# Mutating a nanobody at a helical surface of CutA

The surface this nanobody covers is formed by two helical stretches and their adjoining loops on the divalent-cation tolerance protein CutA from Acidobacteriota. It mixes charged, polar and hydrophobic side chains. Every structure and outcome here comes from computation rather than experiment.

Target sequence: MKSEAIVVLTTAPNIKEGETLAQKIIKSKLAACVQVLPPMKSFYWWENDVQIDSEHLLLIKTLSVKFSELKEFIQANHSYDVPEIIALKASDVAENYLVWMKNYLSE

Starting nanobody: QVQLQESGGGLVQPGGSLRLSCAASGSSFSIGPMGWYRQAPGKQREQVATITSGGTTFYADSVKGRFTISRDNAKNTVYLQMNSLKPEDTAVYYCNALVYDSLGGSTKSWGQGTQVTVSS

The two are predicted to dock like this:
């Protein structure tokens, strides 16, 4: 059986923006859990050069059915013009954790 | 090219109400999230409210409980019902939308703004 759960990756430029976005996502019932990781360096191609930034990764635990709304919510509420928004399918999820996620995200 | 046109601004007394509308027009486009922002003289533009195409909303703390954002997806129109208006709500109000093209790209589009003035 395919898993219904996904982890969505996005980033934030500082801890305050990351925590604010995380709270908005949870309170809007768009994810069951959001982790904001410590600072990391990001290397990416922009304006014909390699850019180096310090950012925070957000790990957003949610269900596949929430992705479209979550994506739009992040796009509308993110400080970046083109925020990273990447969904990874969970191959397996421990049953009690999946039930917990579904209970919070149920309509 | 997608164009956004705001309407419904004007002069209103404190405690009054206004309803802003913003319609998206153009060809070959799909509209994602839409929102309302405002800019008072000498201040930075600030987010007021946003709404996803599925209806998930966000409100700035300063307007929560007084303003309501809604949209009509068939008309590509977003609305802002502003109740219990205060002088502090005086600003130019801008709508925006994330517009998807047929190649999967996206661009934020902004309206030209509508003036809201709250004074006695």
């Amino acid at each position: 059986m395919k898993s219904e759960a996904i982890v969505v990756l996005t980033t934030a430029p500082n801890i305050k923006e990351g925590e604010t976005l995380a709270q908005k996502i949870i309170k809007s019932k768009l994810a069951a859990c959001v982790q904001v990781l410590p600072p990391m360096k990001s290397f990416y191609w922009w304006e014909n050069d390699v850019q180096i930034d310090s950012e925070h990764l957000l790990l957003i635990k949610t269900l596949s059915v929430k992705f479209s709304e979550l994506k739009e919510f992040i796009q509308a509420n993110h400080s970046y013009d083109v925020p990273e928004i990447i969904a990874l399918k969970a191959s397996d999820v421990a049953e009690n954790y999946l039930v917990w996620m579904k209970n919070y995200l149920s309509e | 090219q997608v164009q956004l046109q705001e309407s419904g601004g004007g002069l209103v007394q404190p405690g009054g109400s206004l309803r802003l509308s913003c319609a998206a027009s153009g060809s070959s486009f799909s509209i994602g999230p839409m929102g309302w922002y405002r800019q008072a003289p000498g201040k930075q533009r600030e987010q007021v409210a946003t709404i996803t195409s599925g209806g998930t909303t966000f409100y700035a703390d300063s307007v929560k409980g007084r303003f309501t954002i809604s949209r009509d997806n068939a008309k590509n129109t977003v609305y802002l019902q502003m109740n219990s208006l205060k002088p502090e709500d005086t600003a130019v109000y801008y709508c925006n939308a994330l517009v998807y093209d047929s190649l999967g790209g996206s661009t934020k589009s902004w309206g030209q703004g509508t003036q809201v003035t709250v004074s006695s």

Residues are numbered sequentially along each chain, not by an antibody scheme. At the start, the binder's CDR2 loop meets target K24, L30, E69, E72, F73 and A76. CDR1 also touches target E72 and A76, CDR3 reaches target Q75, and the framework hydrogen-bonds to target N77. Each step mutates the best design so far and is compared with it.

## Step 1: T52N and Y100D

Q: Do T52N and Y100D make the binder stickier?

A: No, it is predicted to be far less sticky, and both are discarded. Beforehand, T52 in CDR2 hydrogen-bonds to target E69 and rests against target E72 and F73, while Y100 in CDR3 hydrogen-bonds to target Q75. The variant cannot be placed reliably, so its contacts are unknown and neither mutation can be singled out.

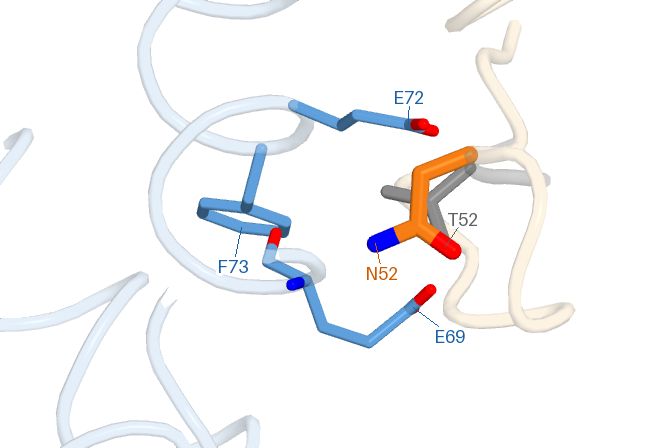
T52N near target E69, E72 and F73, with the variant laid onto the earlier pose, the old side chain gray, the new one orange and target residues blue. Each close-up shows one of several predicted models, with close polar atoms joined by dashes; the text goes by what most predictions agree on, which may be fewer bonds.

## Step 2: T50I and F58Y

Q: Judge the T50I and F58Y variant: does binding drop?

A: No, predicted binding climbs, and both CDR2 mutations are kept. Isoleucine touches target A76, as threonine does. Tyrosine retains phenylalanine's contacts with target K24 and F73 and adds target K27. Elsewhere, binder K108 gains a hydrogen bond to the backbone of target H78. The broader contact may help, though the two mutations are not separated.

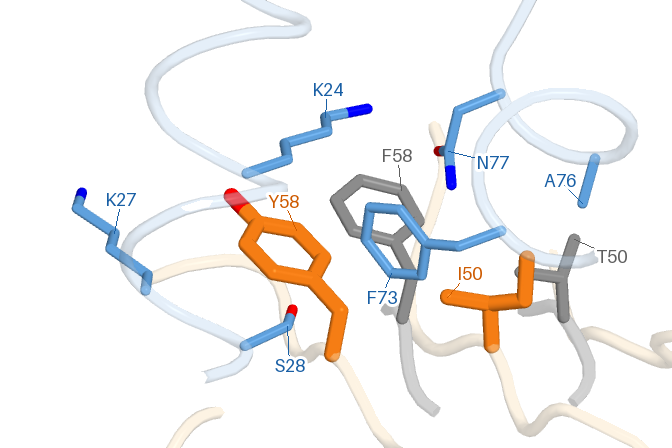
F58Y and T50I with target K24, K27, F73 and A76.

## Step 3: G54S and Y100N

Q: Does the G54S and Y100N variant gain or lose affinity?

A: It loses a great deal of predicted affinity and is dropped. G54 in CDR2 hydrogen-bonds through its backbone to target E69, and serine substitutes a side-chain bond. N100 loses tyrosine's bond to target Q75. Binder T52, T56 and Y58 also lose packing, which may outweigh new bonds from binder Y37 and K108 to the target backbone.

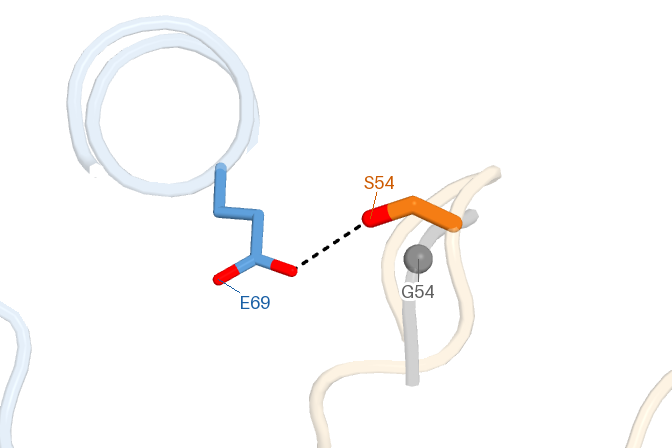
G54S beside target E69.

## Step 4: G54N

Q: What is the impact of G54N on binding strength?

A: Computed binding strength decreases, so glycine stays. Asparagine leans against target E69 without the backbone hydrogen bond, and binder T52 loses contact with target F73. Glycine permits backbone shapes that other residues resist, and this loop may need one.

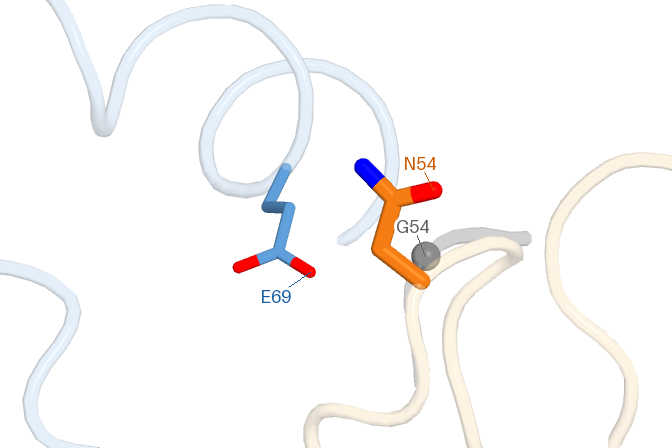
G54N beside target E69.

## Step 5: P33Q and Y100F

Q: May I ask whether P33Q with Y100F is bad news for binding?

A: Yes, the prediction is bad news, and neither is kept. In CDR1, glutamine retains proline's contact with target A76 and adds hydrogen bonds to target E72 and N77. However, F100 lacks tyrosine's hydroxyl and only grazes target Q75, while binder G54 loses its bond to target E69. The lost bonds may matter more than the new ones.

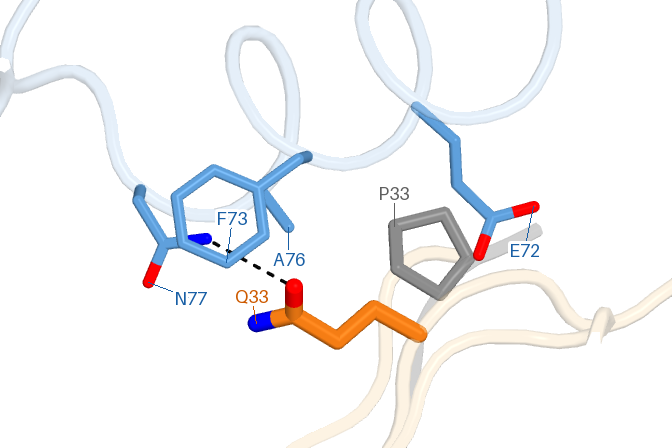
P33Q with target E72, F73, A76 and N77.

## Step 6: S53T and K108I

Q: S53T with K108I: good idea or bad idea for binding?

A: Bad idea; modelled binding drops sharply, and the pair is set aside. In CDR2, threonine preserves serine's hydrogen bonds to target E72 and adds packing there. In CDR3, isoleucine gives up lysine's contact with target A76 and its bond to the backbone of target H78. That makes K108I the likelier cause, although it is not tested alone.

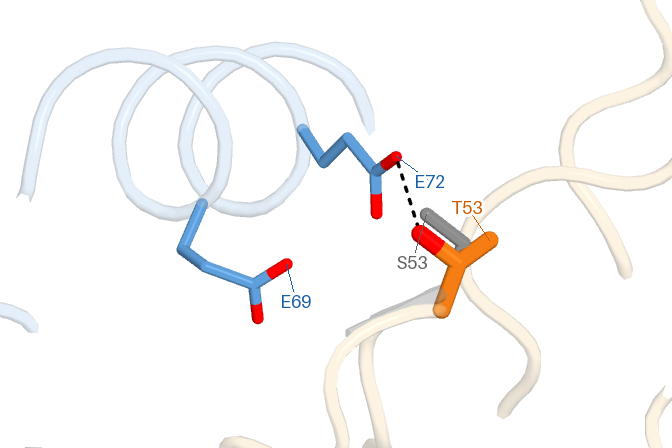
S53T with target E69 and E72.

## Step 7: G55D and T56Q

Q: Do G55D and T56Q make the binder stickier?

A: No, it is expected to be much less sticky, so both CDR2 mutations are discarded. G55 only brushes target E69, and aspartate finds no lasting partner. Glutamine touches target E69 but loses threonine's hydrogen bonds to it and its contact with target L30. Binder G54 also loses its backbone bond. An added negative charge near a glutamate may contribute.

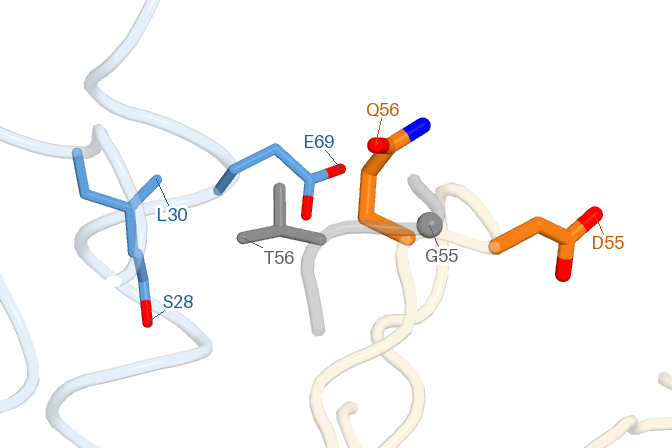
T56Q and G55D with target S28, L30 and E69.

## Step 8: S53T and T56Y

Q: Judge the S53T and T56Y variant: does binding drop?

A: No, predicted binding climbs, and both are carried forward. T53 again adds packing against target E72. Tyrosine gives up threonine's bonds to target E69 but spreads across target K29, L30, K66 and E69, hydrogen-bonding to that K66. An aromatic ring suits leucine and the carbon stems of charged side chains, which plausibly contributes to the pair's gain.

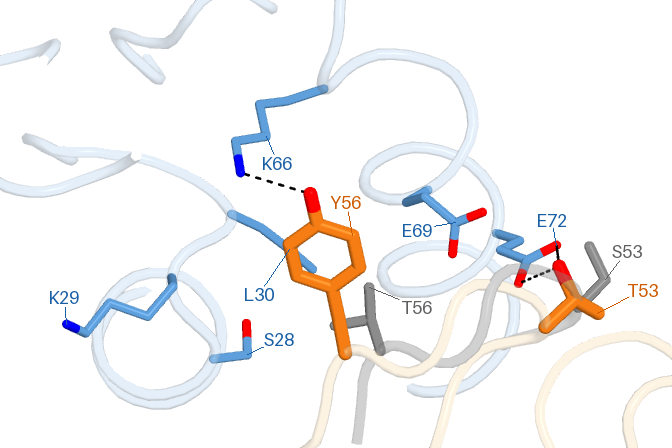
T56Y and S53T with target K29, L30, K66, E69 and E72.

## Step 9: G54K and L98S

Q: Does the G54K and L98S variant gain or lose affinity?

A: It loses predicted affinity and is not kept. Lysine preserves the backbone bond to target E69 and lies against it, but forms no salt bridge. In CDR3, the smaller serine loses leucine's contact with target Q75 and scarcely reaches target A76. Binder T52 and T53 also lose packing against target E72. Either mutation could be responsible.

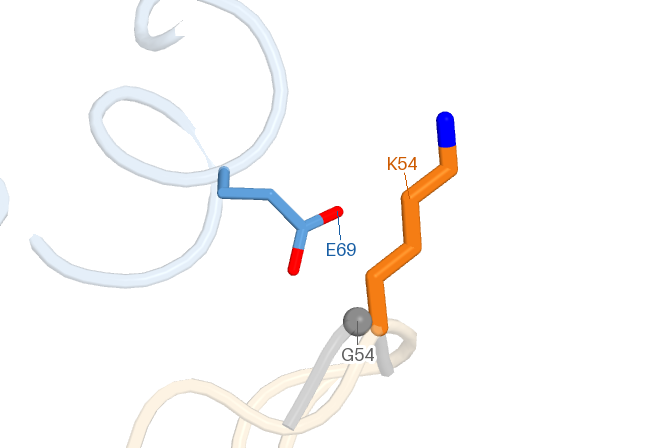
G54K beside target E69.

## Step 10: G54F

Q: How does G54F affect binding strength?

A: Computed binding strength decreases steeply, so glycine remains. With glycine, the backbone bonds to target E69; with phenylalanine, no trustworthy pose emerges. A bulky ring may disturb the loop, but there are no contacts to confirm this.

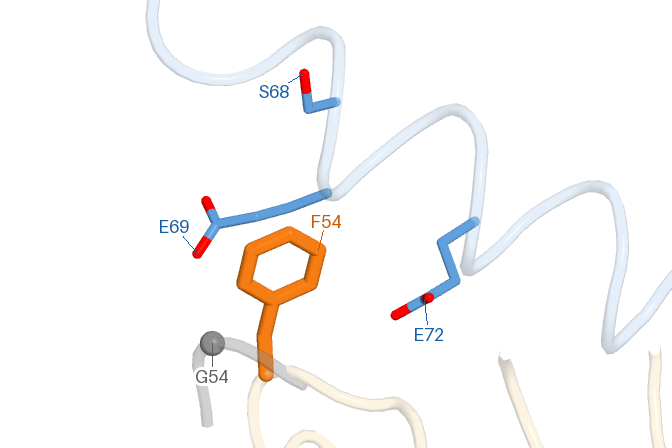
G54F with target S68, E69 and E72.

## Step 11: G55F and Y56W

Q: Would G55F with Y56W be bad news for binding?

A: Yes, it is predicted to be very bad news, and both are dropped. F55 loses glycine's faint touch on target E69. Tryptophan covers target S28, L30, E69 and F73 but abandons target K29 and K66. Binder G54 also loses its backbone bond, suggesting that the added bulk shifts CDR2, at a cost that new contacts elsewhere do not repay.

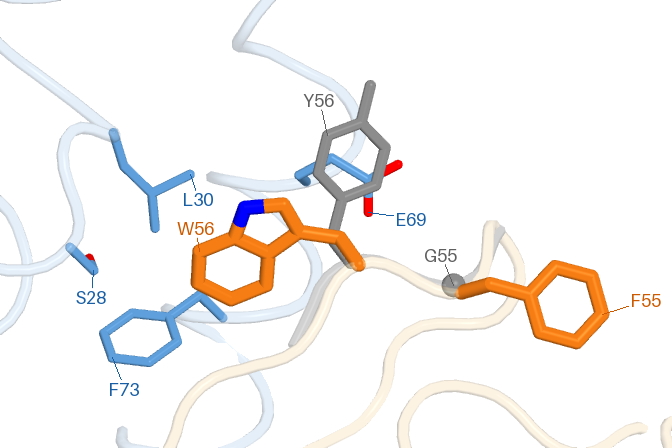
Y56W and G55F with target S28, L30, E69 and F73, the old binder laid onto the new pose.

## Step 12: P33A

Q: P33A: good idea or bad idea for binding?

A: Good idea; predicted affinity rises, and alanine is kept. It loses proline's contact with target A76 but still touches target E72 and gains a backbone hydrogen bond to it. Proline has no backbone NH to donate, so freeing that group probably helps. Glutamine makes this bond too in step 5, where its bulk or Y100F may mask the benefit.

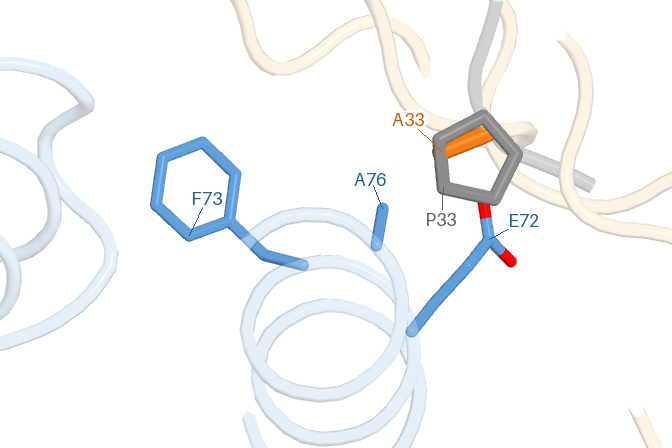
P33A with target E72, F73 and A76.

## Step 13: I50T and Y56A

Q: Do I50T and Y56A make the binder stickier?

A: No, it is modelled as less sticky, and neither is kept. Binder I50 by now rests against target F73, and threonine does likewise. Alanine retains only target L30, losing target K29, K66 and E69. The missing ring offers an explanation, though I50T may share the cost.

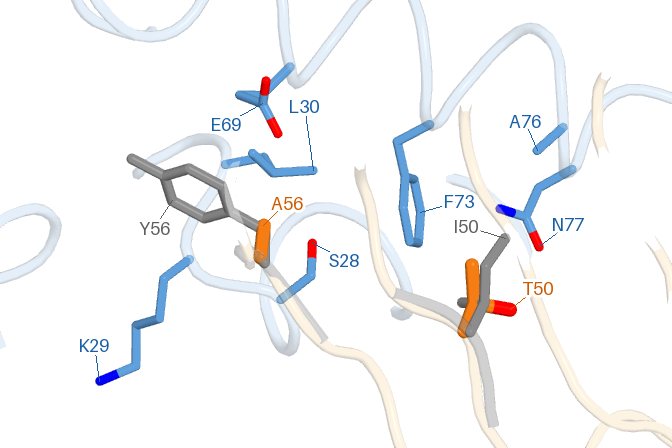
Y56A and I50T with target K29, L30, E69 and F73.

## Step 14: I50M

Q: Judge the I50M variant: does binding drop?

A: Yes, predicted binding drops, so isoleucine stays. Methionine touches target A76 as well as target F73, and binder T57 gains a backbone bond to target S28, while binder Y58 loses target K27. These contacts do not clearly explain the decline.

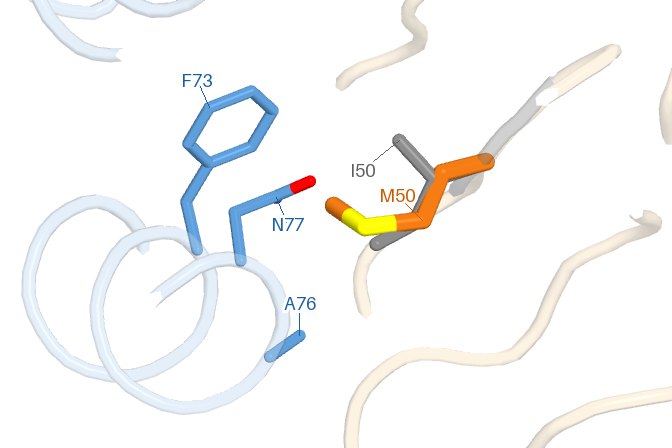
I50M with target F73, A76 and N77.

## Step 15: I50T and Y56S

Q: Does the I50T and Y56S variant gain or lose affinity?

A: It loses predicted affinity heavily and is discarded. T50 still meets target F73. Serine touches target L30 and hydrogen-bonds to target E69, but misses target K29 and K66. The variant in step 13 differs only by having alanine here and suffers less, so these bonds seem a poor replacement for tyrosine's coverage.

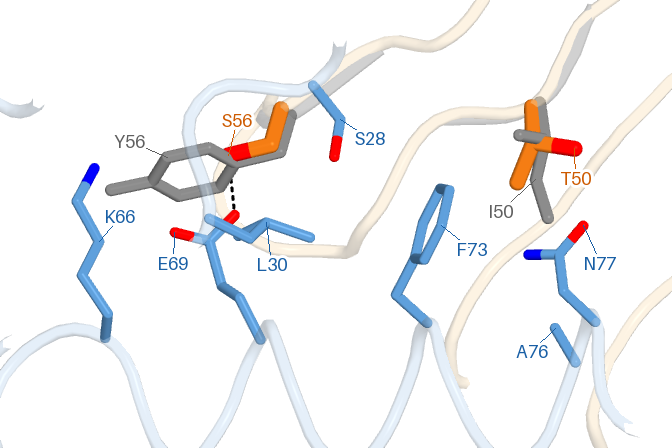
Y56S and I50T with target L30, K66, E69 and F73.

## Step 16: Y56F

Q: What does Y56F do to binding strength?

A: Computed binding strength decreases, and tyrosine is retained. Phenylalanine still lies against target L30, K66 and E69, but loses the hydrogen bond to target K66 and the contact with target K29. Only the hydroxyl is removed, so it appears to contribute in its own right.

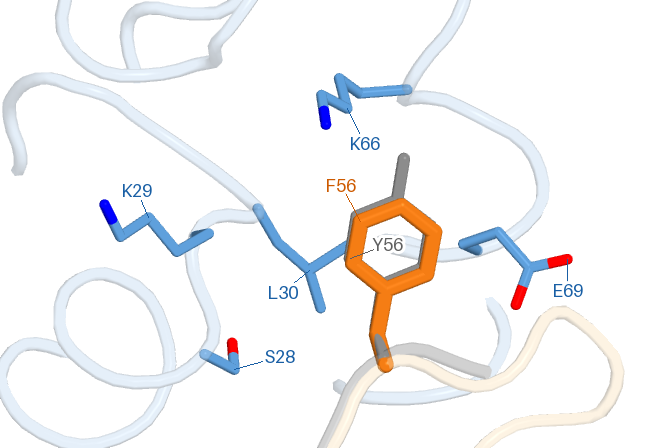
Y56F with target K29, L30, K66 and E69.

## The best design

The overall best comes from step 12 and carries P33A, T50I, S53T, T56Y and F58Y. It is predicted to bind far better than the starting nanobody, and its interface is modelled with confidence.

Final sequence: QVQLQESGGGLVQPGGSLRLSCAASGSSFSIGAMGWYRQAPGKQREQVAIITTGGYTYYADSVKGRFTISRDNAKNTVYLQMNSLKPEDTAVYYCNALVYDSLGGSTKSWGQGTQVTVSS

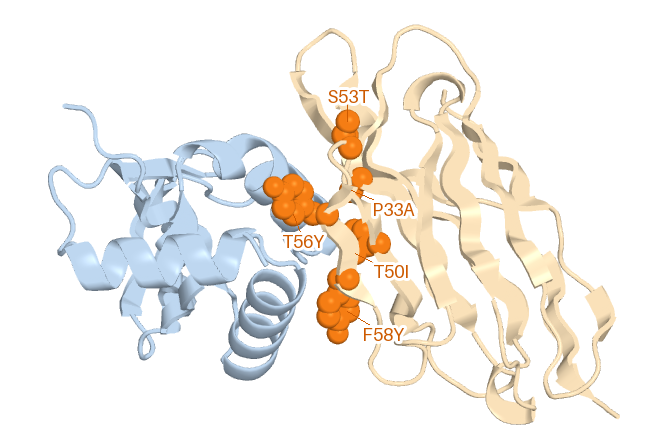
The whole final complex, with the target pale blue, the binder pale orange and side chains that differ from the start as orange spheres.

## What this target wants from a binder

The predictions favor a CDR2 that hydrogen-bonds to the target's glutamates: binder T52 and the G54 backbone to target E69, and binder T53 to target E72. In CDR1, they favor a small residue with a free backbone NH at position 33, also facing target E72.

Around this polar center, they favor isoleucine at binder position 50 against target F73, tyrosine at 58 across target K24, K27 and F73, and tyrosine at 56, covering target L30 and bonding to target K66. Binder L98, Y100 and K108 hold the target's Q75 to H78 stretch and seem worth preserving, though each is changed only alongside another mutation. Framework Q47 bonds to target K24 and N77, and framework D61 forms a salt bridge with target K27; neither is varied.

The predictions disfavor every tested replacement of binder G54 or Y56, methionine at 50, and the pairs that put charge or bulk at 55. Extra contacts alone do not ensure better predicted binding, especially when existing ones are lost.